Engineer: The binder covers a mostly helical surface of a putative pterin-4-alpha-carbinolamine dehydratase, where charged side chains surround a nonpolar patch.

Target: MSTQDVLDKQQISEYLKDLPHWREVPGAISAVYQSTTAAQSIELLSEIAAAAELDQHHPDVDWRYNKIFVTTTSHDAGGRVTTRDIALAAKISERAEALGISAQPELIGVVEIAIDTADRKAIGAQWAAGLGYKEASDGSLVDPNHRLPSIWFQETSTPNPNRLHVDFWVPHSASGAVLDALKGAGAELDGESAPSFTVATDSQGNRFCVCTEQDR

Starting binder: GNTVTAERDGDEYVVTVTLEDEDEDETQTEVLRVRPGEFAVAEVELKNGKARLLVFIVVVDGRLKLVVIIRFRDKKDGKWYTKSETVPLDDDDQ

Predicted complex (target, then binder):
Amino acid sequence: MSTQDVLDKQQISEYLKDLPHWREVPGAISAVYQSTTAAQSIELLSEIAAAAELDQHHPDVDWRYNKIFVTTTSHDAGGRVTTRDIALAAKISERAEALGISAQPELIGVVEIAIDTADRKAIGAQWAAGLGYKEASDGSLVDPNHRLPSIWFQETSTPNPNRLHVDFWVPHSASGAVLDALKGAGAELDGESAPSFTVATDSQGNRFCVCTEQDR
Amino acid sequence: GNTVTAERDGDEYVVTVTLEDEDEDETQTEVLRVRPGEFAVAEVELKNGKARLLVFIVVVDGRLKLVVIIRFRDKKDGKWYTKSETVPLDDDDQ
């Protein structure tokens, strides 16, 4: 194992200056590509597979209609971004460009569920059992297939009466549009912790946090 | 086309990147130094545009590979284009 190639937040930001298709999400980097035909989507999938085999490093890929969502992380580094993820992202970027396929980084988003609790040990196993999730080293619960939202526990002696809230991770460049949409729909916004996150509260007291990679 | 070579110098690699544009009869050479865990960058002015080089090392199955990301801004359309070059490093120590 090489911890030498695990990247911190500043390093990821520096590398991504040269990878404009890609944005950081928790523990990973992601891109979204939009094709014009199903055949073009198949061509990009083939190119992604070829790049992954050349680099011996494989991404998660989700093909939905005319969009291909690609996420890469290094599982052998504890689900963190390494230089291998950067190298793979560069190859995928090159191949998407060669096919004339447009990147849509504003469409990148990750949902997480947060649960307020005074004692995570009292409830964590129940959530893990019900969802078939594994416990990560930080105590969060993760889908072993990496498809469904993670659950994390916000330990507090004063839990919110609405104990669950949603974290929506978006690139910083896309966060303004999300916040504008929430405000326009009537949500109350608390930007005290911006740009890391902004807490939106709906008219019934449910919370929705818009999270970005900045100031982390 | 582009040529990338690397030579080991202690705990660093001396990376030579040659950018060749046959249509403009232009060749530019950049030399960068990089260690595992670090990256190096350079910008190169060309007749048809500007290139930005990003050089770093990856480890795959115990073997070191050099990666060079070459981003070229074409003067004609103002758009950036990406090429990625990967070179195995000849290192018996790994």

Analyst: Two binder strands supply most of that cover. All structures and outcomes here come from comparing computed models, not from measurement.

Engineer: If the F39A+V60K+R71E mutant were made, would it lose grip on the target?

Analyst: Yes, its predicted grip loosens sharply. Originally, binder Phe39 rests against target Glu14 and Tyr15, Val60 against target Gln56, and Arg71 against target Asp18 and Pro20. The mutant has no reliable placement. Glutamate may repel that aspartate, though any of the edits could contribute.

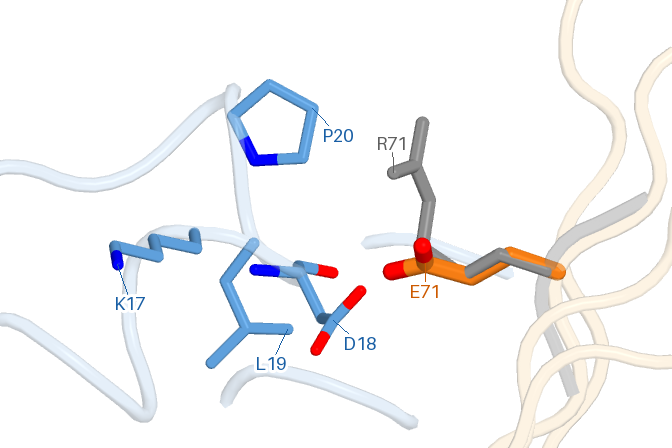
R71E overlaid on the earlier pose, with the old side chain gray, the new orange, and target Lys17, Asp18, Leu19 and Pro20 blue. The close-ups each come from a single predicted structure, whose polar contacts are dashed; the text goes by what most predictions agree on, which may be fewer bonds.

Engineer: How would R52Q+L54M+T82I change the interaction?

Analyst: It would greatly weaken it, the model suggests, leaving the binding position uncertain. Glutamine cannot keep binder Arg52's salt bridge to target Asp18, and isoleucine lacks the hydroxyl that binder Thr82 offers target Glu97. Methionine might also fit target Tyr15 less well than binder Leu54 does.

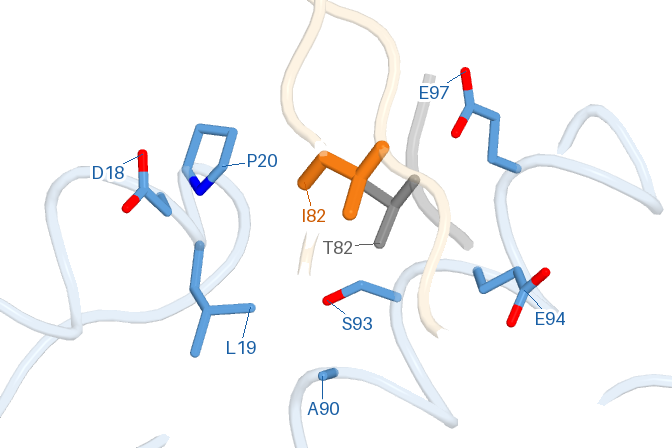
T82I near target Ser93, Glu94 and Glu97.

Engineer: What's E38Y+F56M likely to do to binding?

Analyst: Likely diminish it severely. Binder Glu38 only grazes the target, but Phe56 nestles among the target's Tyr15, Thr83, Ile86 and Ala87. Losing that ring is the more plausible cause, although no dependable complex emerges to inspect.

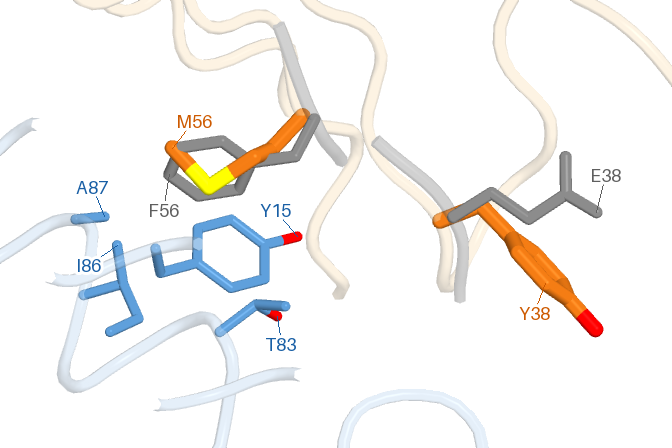
E38Y+F56M overlaid on the earlier pose, with target Tyr15, Thr83, Ile86 and Ala87.

Engineer: Would V58Y+W80K+T82K lose grip?

Analyst: Yes, its modelled grip is far looser. Binder Tyr58 gains hydrogen bonds to target Asp55 and Lys91, but binder Thr86 loses its own to that lysine. The binder's Lys82 gives up threonine's bonds to target Glu97, and its Lys80 has no lasting contact. The gains apparently cannot offset that strand's losses.

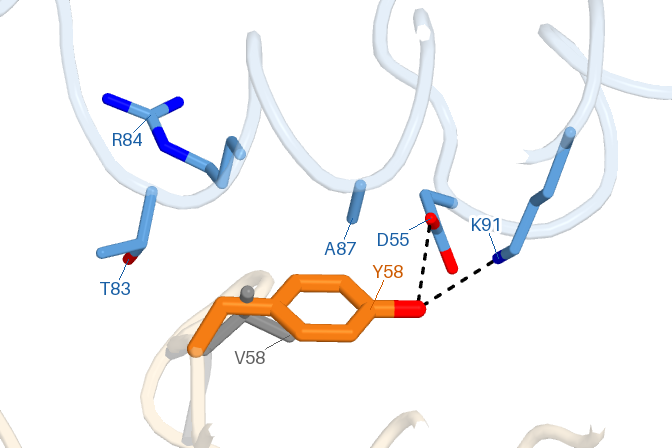
V58Y among target Asp55, Thr83, Arg84, Ala87 and Lys91.

Engineer: How would L54E+D61E change the interaction?

Analyst: It is predicted to weaken it greatly, with no trustworthy docking. Binder Asp61 is peripheral, whereas Leu54 lies against the target's Tyr15 and Asp18. Glutamate there probably trades nonpolar packing for charge repulsion.

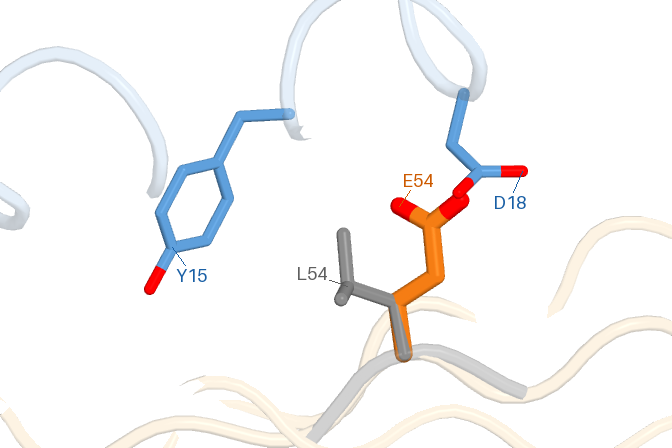
L54E overlaid on the earlier pose, beside target Tyr15 and Asp18.

Engineer: What's F56L+R71L likely to do?

Analyst: Likely diminish binding substantially, and the model cannot settle on a placement. Leucine is nonpolar, but may neither fill binder Phe56's space beside target Tyr15 nor replace binder Arg71's charge near target Asp18.

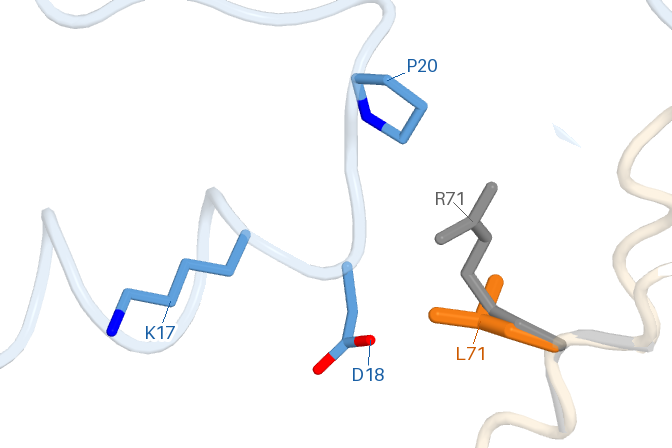
R71L overlaid on the earlier pose, beside target Lys17, Asp18 and Pro20.

Engineer: Would S84V+T86E lose grip?

Analyst: No, its predicted grip tightens. Binder Val84 keeps serine's packing against target Ala90 and Lys91 and extends it to Glu94. Binder Glu86 replaces a hydrogen bond to that lysine with a salt bridge, despite nearby target Asp55, which now pairs with binder Lys65. Both packing and charge pairing may help. This mutant replaces the start as the working design.

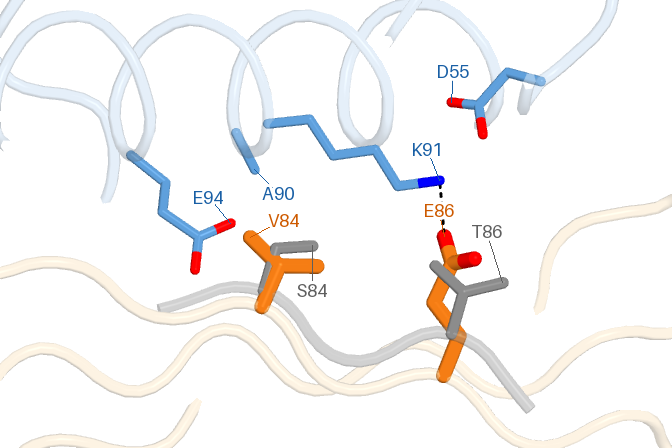
S84V+T86E with target Asp55, Ala90, Lys91 and Glu94.

Engineer: How would L54I+R71H change the interaction?

Analyst: It would weaken it considerably in the model. Binder Ile54 keeps leucine's partners, while His71 offers the target's Asp18 a hydrogen bond where arginine forms a salt bridge in the working design. Mostly neutral histidine may be a poorer match, and packing against target Lys91 and Glu94 also thins.

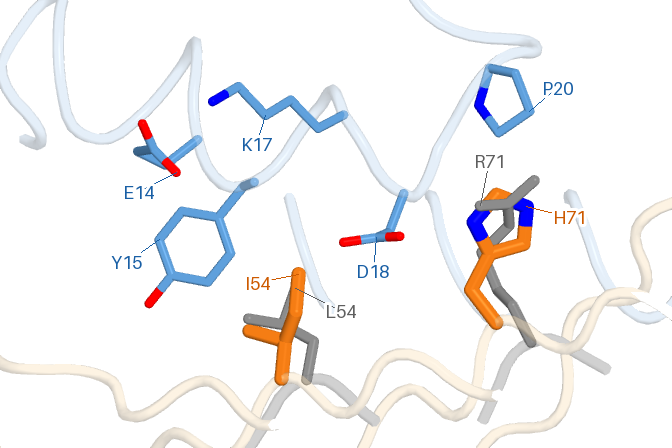
L54I+R71H with target Tyr15, Asp18 and Pro20.

Engineer: What's R52M+F56Q likely to do?

Analyst: Likely diminish binding drastically, leaving no credible bound arrangement. Methionine removes a charge paired with target Asp18, and glutamine brings a polar amide to the patch around target Ile86. Either could be costly.

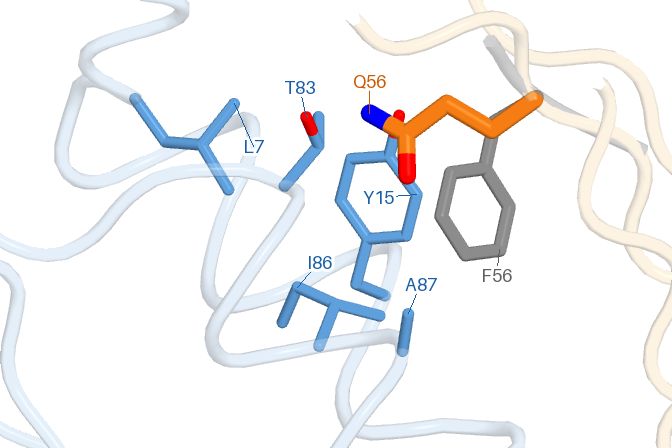
F56Q overlaid on the earlier pose, with target Tyr15, Thr83, Ile86 and Ala87.

Engineer: Would R52Q+L64I+V84F lose grip?

Analyst: Yes, a much looser grip is expected, and its contacts are uncertain. Binder Arg52's salt bridge is again removed, and phenylalanine may be too bulky where valine meets target Ala90. Binder Leu64 has no stable contact to lose.

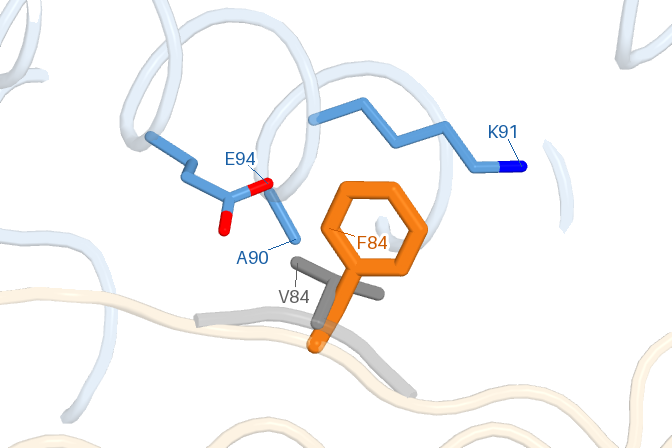
V84F beside target Ala90, Lys91 and Glu94.

Engineer: How would R71V+K83L change the interaction?

Analyst: It would weaken it markedly, by prediction. Binder Val71 still touches target Asp18 but loses the salt bridge and the contact with target Pro20. Binder Leu83 only skims target Glu94, where lysine lies snugly. Removing positive charges beside acids plausibly hurts.

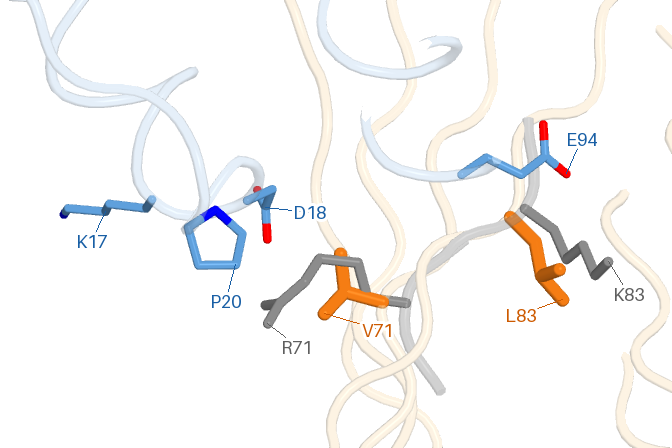
R71V+K83L with target Asp18, Pro20 and Glu94.

Engineer: What's V58A+V59A likely to do to binding?

Analyst: Likely nothing much. Binder Ala58 keeps target Thr83 but loses Arg84, while binder position 59 switches from target Asp5 to Met1. New contacts with target Asp55 and Gln56 may compensate. Neither edit is kept.

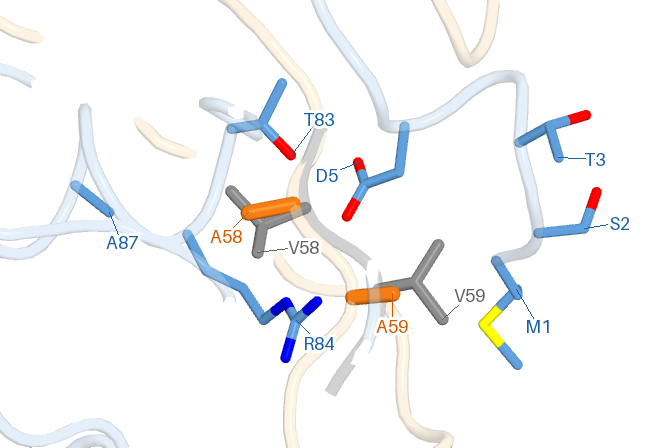
V58A+V59A with target Met1, Asp5, Thr83 and Arg84.

Engineer: Would G37N+V41H lose grip?

Analyst: No, its computed grip stays about the same. Binder Asn37 brushes target Gln11, as glycine does, and also Gln4. Binder His41 loses a faint contact with target Asp18, and binder Arg52 loses its packing there. The edited positions seem marginal, and the working design stands.

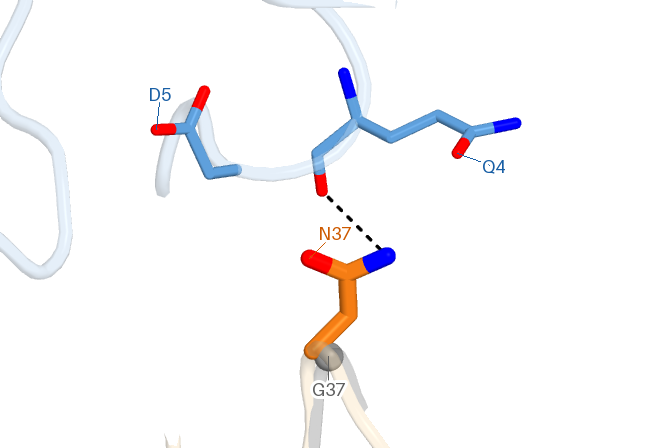
G37N near target Gln4 and Asp5.

Engineer: How would F39H+V60N+K65R change the interaction?

Analyst: It is predicted to strengthen it. Where valine hardly reaches target Asp55, binder Asn60 hydrogen-bonds to that residue's backbone and leans on target Arg84. Binder His39 retains the ring contacts with target Glu14 and Tyr15, and binder Arg65 retains the salt bridge to target Asp55. The new bond may help, but no edit is isolated. All three join the working design.

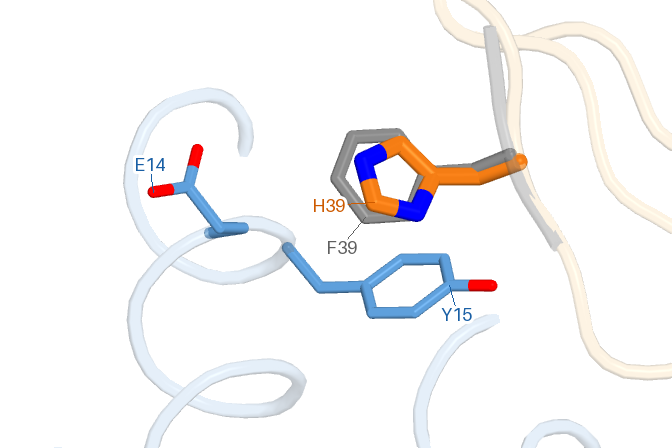
F39H beside target Glu14 and Tyr15.

Engineer: What's V58T+N60V likely to do to binding?

Analyst: Likely very little. Binder Thr58 adds hydrogen bonds to target Thr83 and the Arg84 backbone, while binder Val60 and Arg65 lose the polar links to target Asp55. These changes may cancel out, and neither edit is kept.

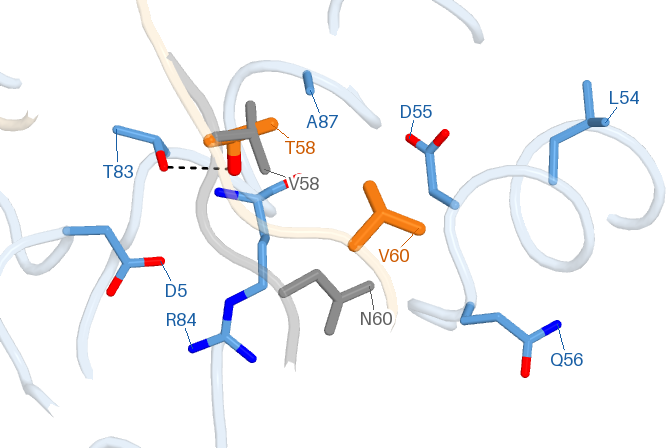
V58T+N60V with target Asp55, Gln56, Thr83 and Arg84.

Engineer: Would I69V+R71F lose grip?

Analyst: Yes, its predicted grip loosens greatly. Binder Val69 still meets target Ala90, and binder Phe71 keeps target Pro20 but loses Asp18. A ring can cover proline, yet presumably cannot replace arginine beside an acid. Shortening the isoleucine may contribute too.

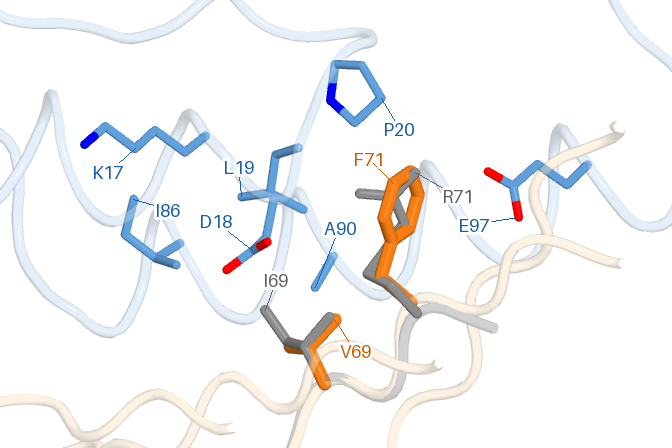
I69V+R71F with target Asp18, Pro20 and Ala90.

Engineer: How would E26D+V59T change the interaction?

Analyst: It likely wouldn't change it. Binder position 26 makes no lasting contact either way. Binder Thr59 turns a glancing contact with target Asp5 into a hydrogen bond, and the contacts don't explain why that brings no gain. Neither edit is kept.

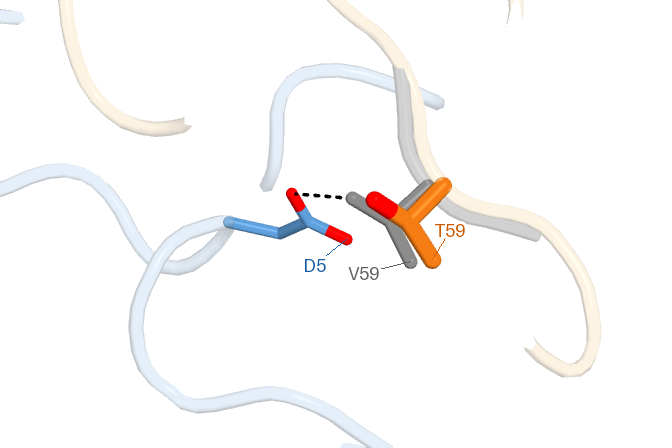
V59T beside target Asp5.

Engineer: Which design comes out best?

Analyst: The one carrying F39H+V60N+K65R+S84V+T86E, predicted to bind far better than the start, with a confidently modelled interface.

Its sequence: GNTVTAERDGDEYVVTVTLEDEDEDETQTEVLRVRPGEHAVAEVELKNGKARLLVFIVVNDGRLRLVVIIRFRDKKDGKWYTKVEEVPLDDDDQ

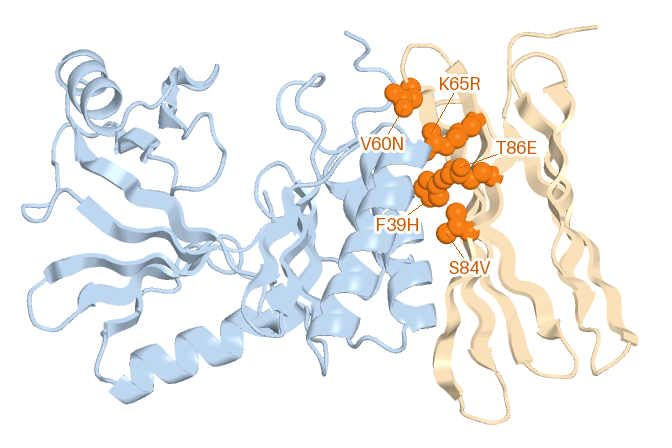
The final complex, with the target pale blue, the binder pale orange, and side chains that differ from the start as orange spheres.

Engineer: What does this target want from a binder?

Analyst: The predictions favor a nonpolar center, with binder Leu54 and Phe56 over target Tyr15, and binder Ile69 and Val84 over target Ala90. Around it they favor complementary charges: binder Arg52 and Arg71 near target Asp18, binder Glu86 at target Lys91, and a basic binder residue 65 at target Asp55. Binder Thr82 and Asn60 supply hydrogen bonds, and position 39 accommodates either phenylalanine or histidine.

Because the edits come in groups, these individual preferences are inferences. Binder positions 37, 41 and 59 appear tolerant, as does 58 with small side chains. The predictions argue against bulky rings at binder positions 58 and 84, an acid at 54, replacing Phe56 or Thr82, and removing either arginine beside target Asp18.